A tyrosine near the N terminus offered an aromatic ring at the modelled binding site of 50S ribosomal protein L29 from Kanagawavirus, alongside helices bearing serine and glutamate side chains. Variants of a nanobody (VHH) were compared against this site, each made from the current lead. All structures and effects on binding were computed from a model's predictions, not measured.

Target sequence: MQYLTEKQLRNLSVESLDEIRREVGTSIGSAKHSFEQNGAKADYVHQRLLEKYLTKVKAVLTAKRNVLNQ

Starting nanobody, numbered sequentially along the chain: EVQLVESGGGVVQPGGSLRLSCAASGFTISRYTMYWYRQAAGIERELIAYITSSGSTIYVDSVKGRFTISRDNSENTMYLQMNSLRAEDTGLYYCARDREPPRGVFDPGAPLDHWGQGTLVTVSS

The predicted pose of the binder on its target:
Amino acid sequence: MQYLTEKQLRNLSVESLDEIRREVGTSIGSAKHSFEQNGAKADYVHQRLLEKYLTKVKAVLTAKRNVLNQ
Amino acid sequence: EVQLVESGGGVVQPGGSLRLSCAASGFTISRYTMYWYRQAAGIERELIAYITSSGSTIYVDSVKGRFTISRDNSENTMYLQMNSLRAEDTGLYYCARDREPPRGVFDPGAPLDHWGQGTLVTVSS
Repeated sequence: MQYLTEKQLRNLSVESLDEIRREVGTSIGSAKHSFEQNGAKADYVHQRLLEKYLTKVKAVLTAKRNVLNQ
Repeated sequence: EVQLVESGGGVVQPGGSLRLSCAASGFTISRYTMYWYRQAAGIERELIAYITSSGSTIYVDSVKGRFTISRDNSENTMYLQMNSLRAEDTGLYYCARDREPPRGVFDPGAPLDHWGQGTLVTVSS
């Protein structure tokens, strides 16, 4: 899964952003499980990057929802 | 060898429809996120839509409701059904494959490395 830039995320529909939010959440869970099983530093780094990306996705999603509700 | 070959581009009137194909070889498309990009003259390639390995579909606002991305795993081919075409949809359409899943260093900023040659879509009256 390639991370989208903030500009690319802003161009997405609310439905698509919500789908990305769910998929990133699933990926975080998988990275956590892999780290718990193997202890690899790369899995921990991957989890942290996904968490940072999820924060960006949520911020864009919230901003789009606020505009649409006004 | 990974290859992507787009086809189905052409000239169509506004309001018309086209179906683009992206035939893949050297890998199984259902294992990767697959992307459609387009490039109008003088503009950078822009993401239009993608389909994940799980089958989730993502669209930019400008095409949502008009374009449908799909795949046929038995044909190893991805499609873009384009309806209600507009002049601003004119451009060169590319398919691309996601990078290999990371097993070590994960570089989310790296550009996609497997692209087709593009197929031209012209929407003109």

In the starting model, the binder's CDR2 placed Ile58 against target Leu12, Ser16, Glu19 and Ile20. Its framework Asp61 formed a salt bridge with target Lys64, while CDR3 reached target Met1, Gln2, Tyr3 and His46.

The first candidate, P102D in CDR3, was strongly favored by the calculation and became the current lead. The proline had made no lasting contact, and the aspartate only grazed target Met1. Elsewhere, binder Thr33 met target Met1, the Gly104 backbone bonded to target Ser27, and Val105 replaced Phe106 against target His46, although Asp61 lost its bond to target Ser13. Removing the rigid proline may have let the loop settle differently.

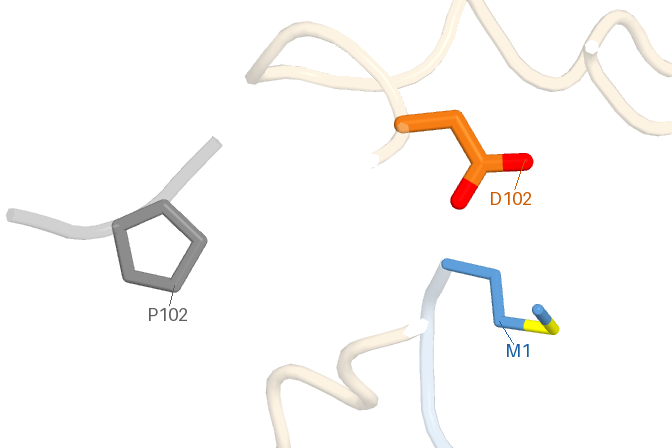
P102D is shown near target Met1, with the old side chain gray, the new one orange and the target's residues blue. These views use one predicted model apiece and draw its polar contacts as dashes; the description keeps to bonds found in a majority of the models.

With S56T+Y59W+G104N, predicted affinity increased, and all three swaps were carried forward. In CDR2, Trp59 kept the tyrosine's backbone hydrogen bonds to target Ser13 and Ser16, adding packing and a hydrogen bond at Ser13. Thr56 rested against target Glu19, which the serine had only brushed, while CDR3 Asn104 gave up the bond to target Ser27. Closer CDR2 packing may have outweighed that loss, but no swap was isolated.

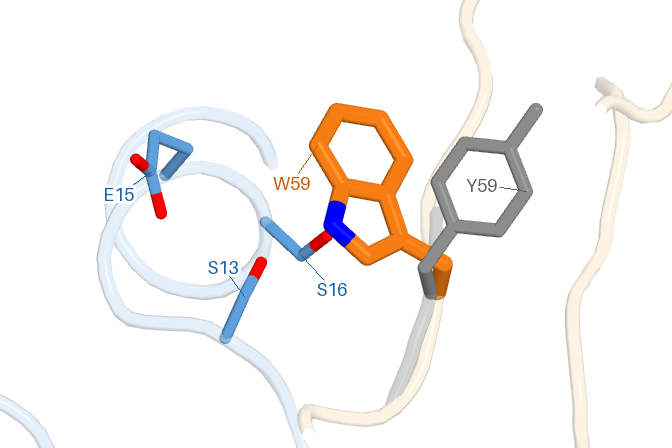
Y59W is shown with target Ser13, Glu15 and Ser16.

T33I+P108V underperformed the current lead in silico. CDR1 Ile33 touched target Met1 as the threonine had, and CDR3 Val108 kept the proline's contact with target Tyr3 while also reaching Leu49. These contacts did not explain the decline.

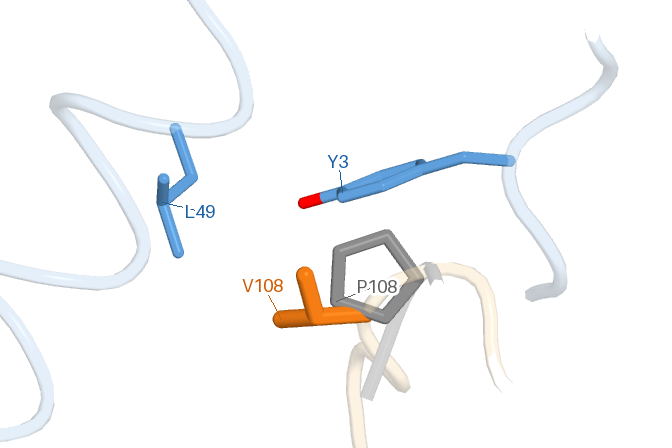
P108V is shown with target Tyr3 and Leu49.

The CDR2 pair Y50L+T56E was strongly disfavored by the calculation. Binder Tyr50 had lain against target Met1 and Thr56 against target Glu19, but the variant could not be placed reliably. A glutamate facing target Glu19 and Glu23 could have been repelled, and losing the aromatic ring may also have mattered.

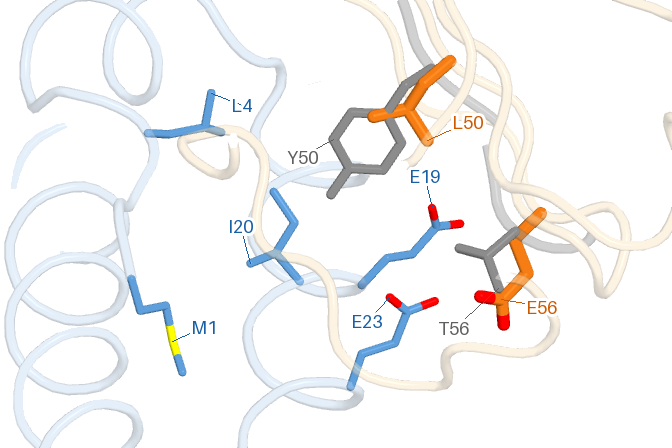
Y50L+T56E is shown with target Met1, Leu4, Glu19, Ile20 and Glu23.

G109N in CDR3 was predicted to be harmless but no improvement, and was not kept. The glycine had no stable contact, and the asparagine merely skimmed target Gln2 and Tyr3.

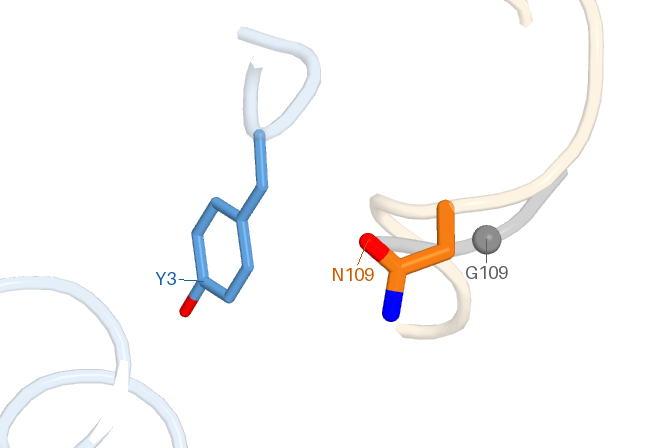
G109N is shown beside target Tyr3.

Predicted affinity decreased sharply with W59H+L112H. Binder Trp59 had covered target Ser13, and CDR3 Leu112 had leaned on target Gln2. No dependable binding mode emerged with the histidines, whose more polar rings may have replaced that packing poorly.

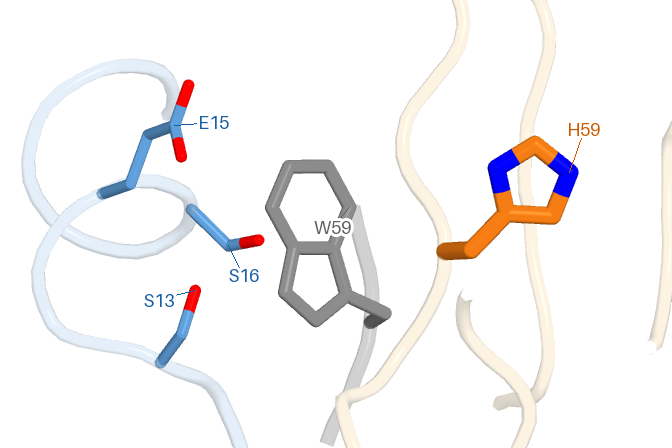
W59H is shown with target Ser13, Glu15 and Ser16.

T33D+D98A outperformed the current lead in silico and took its place. Binder Thr33 and Asp98, in CDR1 and CDR3, had both touched target Met1, with Asp98 bonding to its backbone. Afterward, Asp33 had no steady partner and Ala98 only brushed target Gln2. The pose shifted: binder Tyr35 lost its bond to target Gln2, framework Tyr37 bonded to target Gln8, and CDR3 Arg103 gained packing and a hydrogen bond at target His46. The benefit plausibly came from this repositioning.

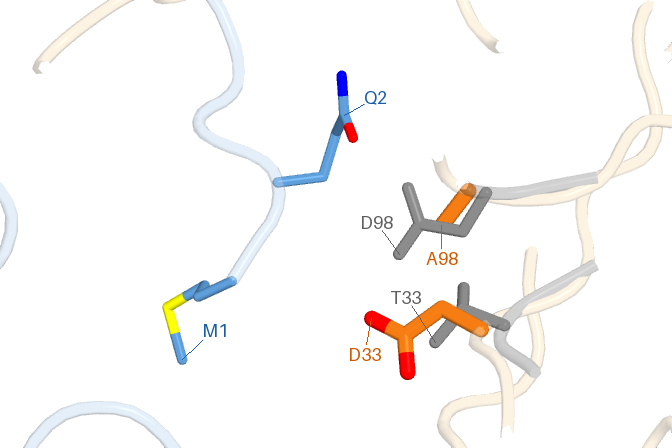
T33D+D98A is shown with target Met1 and Gln2.

S54D+L112G was predicted to be very harmful, and its placement was uncertain. CDR2 Ser54 had been just within reach of target Glu23, so aspartate may have brought like charges together. Glycine also removed the side chain that had rested on target Gln2.

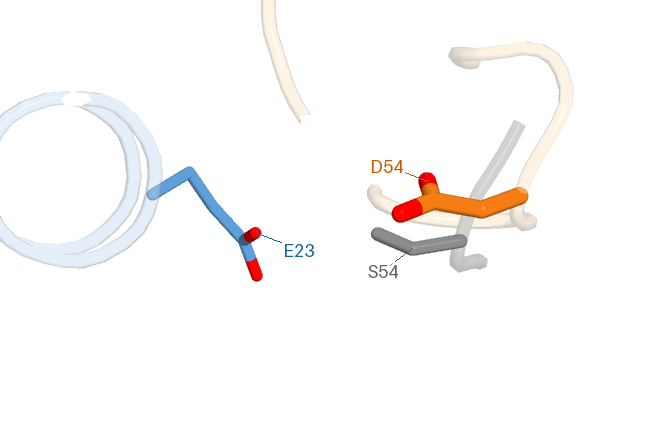
S54D is shown beside target Glu23.

The calculation strongly disfavored W59Q+R103F and found no convincing pose. Binder Arg103 had formed a salt bridge with target Asp43 and a hydrogen bond with His46, neither of which a phenylalanine side chain could supply. The simultaneous loss of Trp59, beside target Ser13 and Ser16, left the cause unresolved.

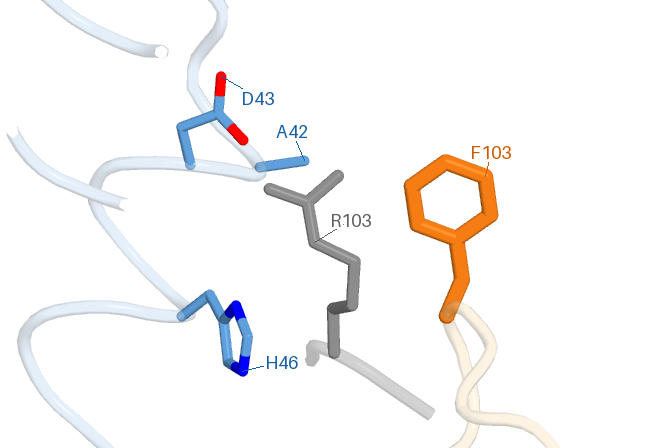
R103F is overlaid on the earlier pose with target Ala42, Asp43 and His46.

W59N+R103H underperformed by a wide margin in silico, again without a reliable pose. Histidine, shorter than arginine and mostly neutral, was probably a poor partner for target Asp43, while asparagine removed the large ring near target Ser13.

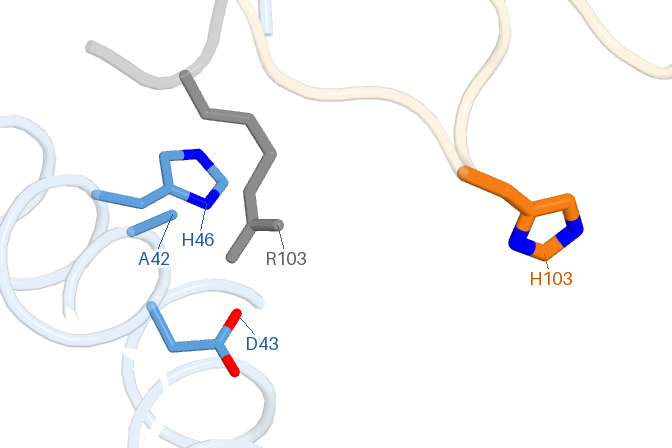
R103H is overlaid on the earlier pose with target Ala42, Asp43 and His46.

For S54G+D107L, predicted affinity decreased steeply. Binder Gly54 lost a marginal contact with target Glu23, and CDR3 Leu107 grazed target Tyr3 as the aspartate had. Despite some new packing elsewhere, binder Arg103 left target His46 and Asn104 left target Val45, suggesting an indirect effect on CDR3.

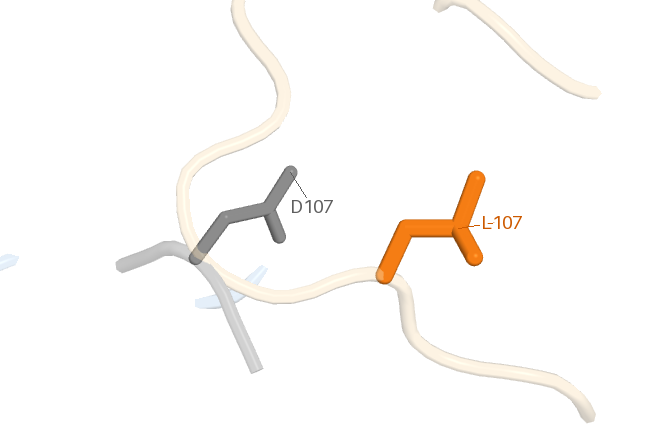
D107L is shown with the old binder laid onto the new pose and no target residue close enough to draw.

T56Y+L112T was heavily disfavored by the calculation. Binder Tyr56 still met target Glu19 but lacked the threonine's packing and hydrogen bond at Glu23, and the shorter Thr112 no longer held target Gln2. The links from binder Tyr37 to target Gln8 and from Arg103 to target His46 also disappeared.

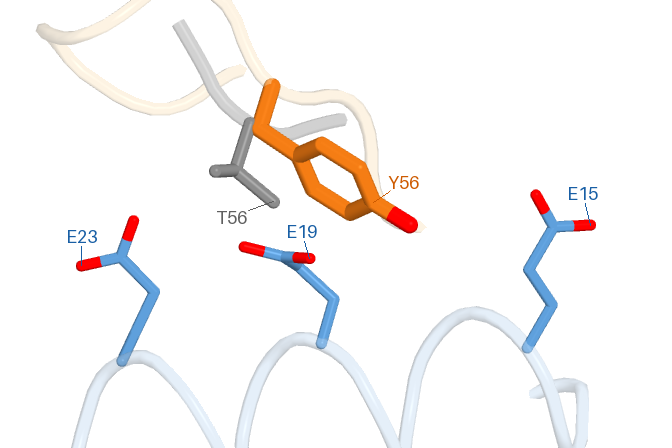
T56Y is shown with target Glu15, Glu19 and Glu23.

The triple swap W59T+R99T+N104V was predicted to be highly harmful. In the current lead, the Trp59 backbone bonded to target Ser13 and Ser16, CDR3 Arg99 lightly touched target Gln2, and Asn104 lay against target Val45. Without a trustworthy pose for the variant, the damage could not be assigned.

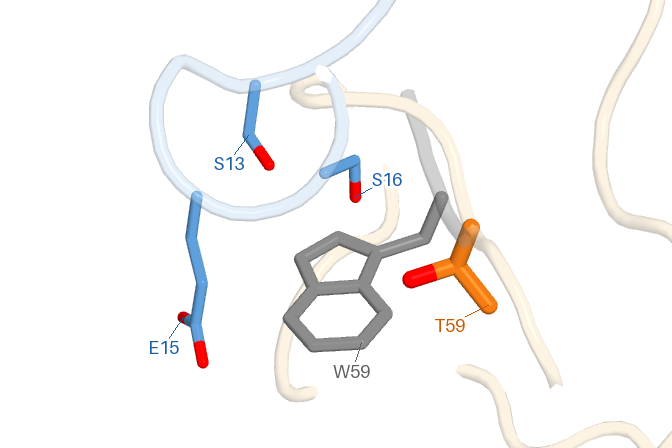
W59T is shown with target Ser13, Glu15 and Ser16.

G109L alone caused a large decrease in predicted affinity. In the shifted pose, binder Gly109 had made a backbone hydrogen bond with target Tyr3. Leucine made no lasting contact, and the bonds to target Gln8 and His46 were lost too. A bulky nonpolar side chain may have distorted this stretch of loop, although polar asparagine had been tolerated before the shift.

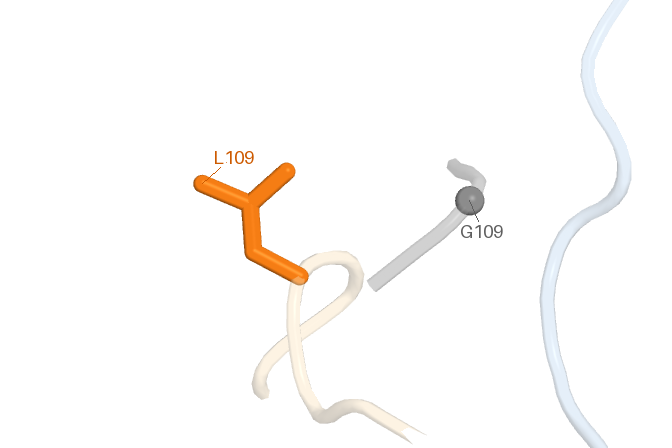
G109L is shown with the old binder laid onto the new pose and no target residue within drawing range.

In silico, W59Y+D107Y greatly underperformed the current lead. Binder Tyr59 preserved the backbone bonds to target Ser13 and Ser16, whereas Tyr107 lost the aspartate's faint contact with target Tyr3. CDR3 also released target His46 and Val45, as in the candidate containing D107L. This hinted that Asp107 supported the loop, though it was never changed alone.

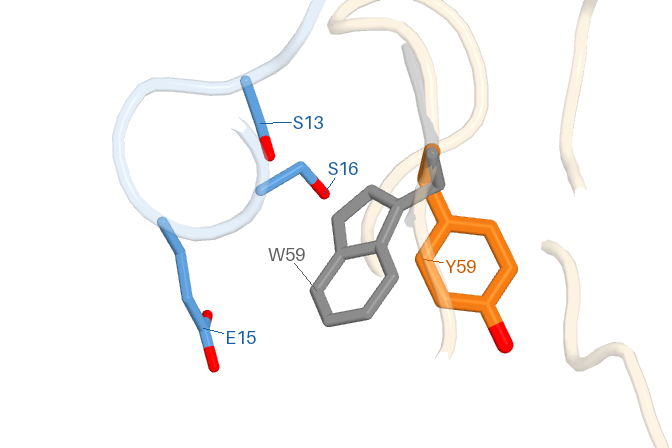
W59Y is shown with target Ser13, Glu15 and Ser16.

T56E+D107Y+P108M was strongly disfavored by the calculation and gave no well-defined complex. It put a negative charge where binder Thr56 had bonded to target Glu23, replaced Asp107, and removed the proline lying against target Tyr3 and Thr5. Any of these could have contributed.

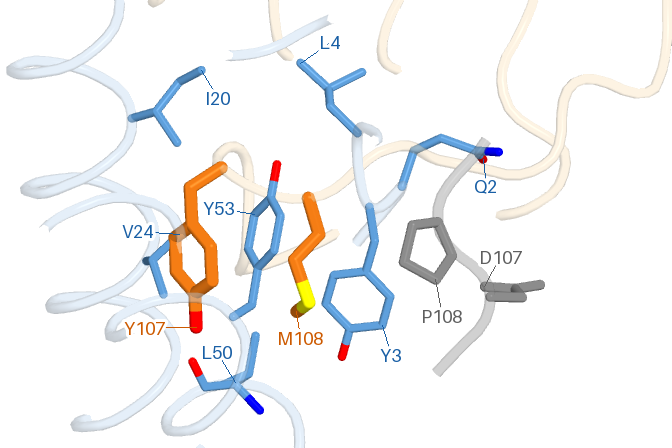
D107Y+P108M is overlaid on the earlier pose with target Gln2, Tyr3, Leu4, Ile20, Val24, Leu50 and Tyr53.

P108Q by itself was predicted to be harmful. Glutamine only grazed target Tyr3, where proline had packed against both Tyr3 and Thr5. Binder Ala110 gained a backbone bond to target Met1, but contacts with target His46 and Val45 were lost. The proline ring probably supplied both a compact packing surface and loop rigidity.

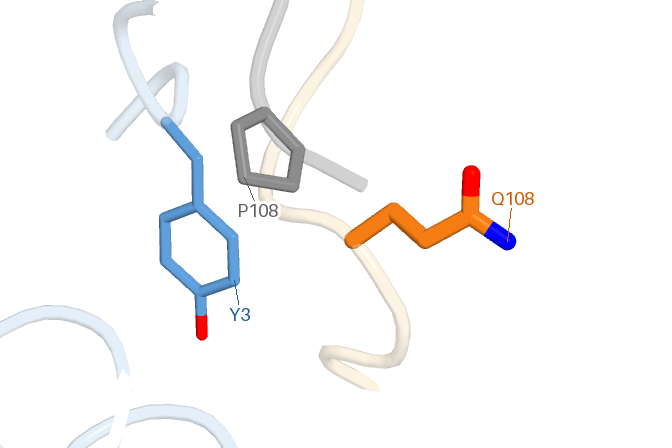
P108Q is shown near target Tyr3, with the old binder laid onto the new pose.

With T56S+D107E+G109N, predicted affinity decreased. Binder Ser56 hydrogen-bonded to target Glu19 and Glu23, and Asn109 met target Gln2 and Tyr3, bonding to the latter's backbone, while Glu107 had no steady partner. Those local contacts apparently did not offset the lost bonds to target Gln8 and His46.

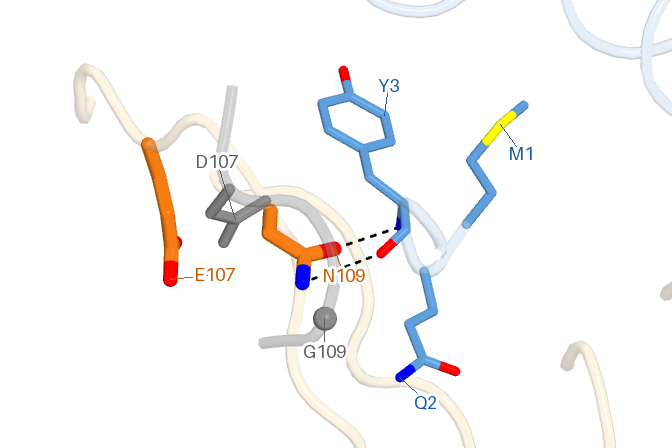
D107E+G109N is shown with target Met1, Gln2 and Tyr3, with the old binder laid onto the new pose.

The best design overall carried T33D+S56T+Y59W+D98A+P102D+G104N. It far outperformed the start in silico and had a confidently predicted interface.

Final sequence: EVQLVESGGGVVQPGGSLRLSCAASGFTISRYDMYWYRQAAGIERELIAYITSSGTTIWVDSVKGRFTISRDNSENTMYLQMNSLRAEDTGLYYCARAREPDRNVFDPGAPLDHWGQGTLVTVSS

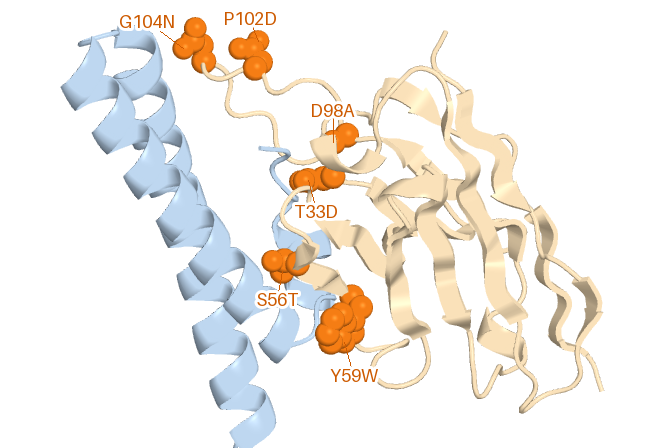
The final complex is shown with the target pale blue, the binder pale orange and side chains differing from the start as orange spheres.

The predictions favored a binder that engaged the target's helices and N-terminal loop together. In CDR2, this meant a small hydroxyl side chain at position 56 facing target Glu19 and Glu23, hydrophobic Ile58 against target Leu12 and Ile20, and a large aromatic at 59, whose backbone bonded to target Ser13 and Ser16. The framework contributed Tyr37 at target Gln8, Leu47 at target Leu4, and salt bridges from binder Asp61 to target Lys64 and from binder Lys64 to target Glu15.

In CDR3, the predictions favored aspartate over proline at 102, a long cationic Arg103 for target Asp43 and His46, and aromatic Phe106 among target Tyr3, Leu49, Lys52, Tyr53 and Lys56. Binder Pro108 and Gly109 fitted beside target Tyr3, with nonpolar Leu112 against target Gln2. Single swaps argued against glutamine at 108 and leucine at 109. Combined swaps argued, less directly, against acidic residues at binder positions 54 and 56, smaller polar residues at 59, and replacement of Arg103, Asp107 or Leu112.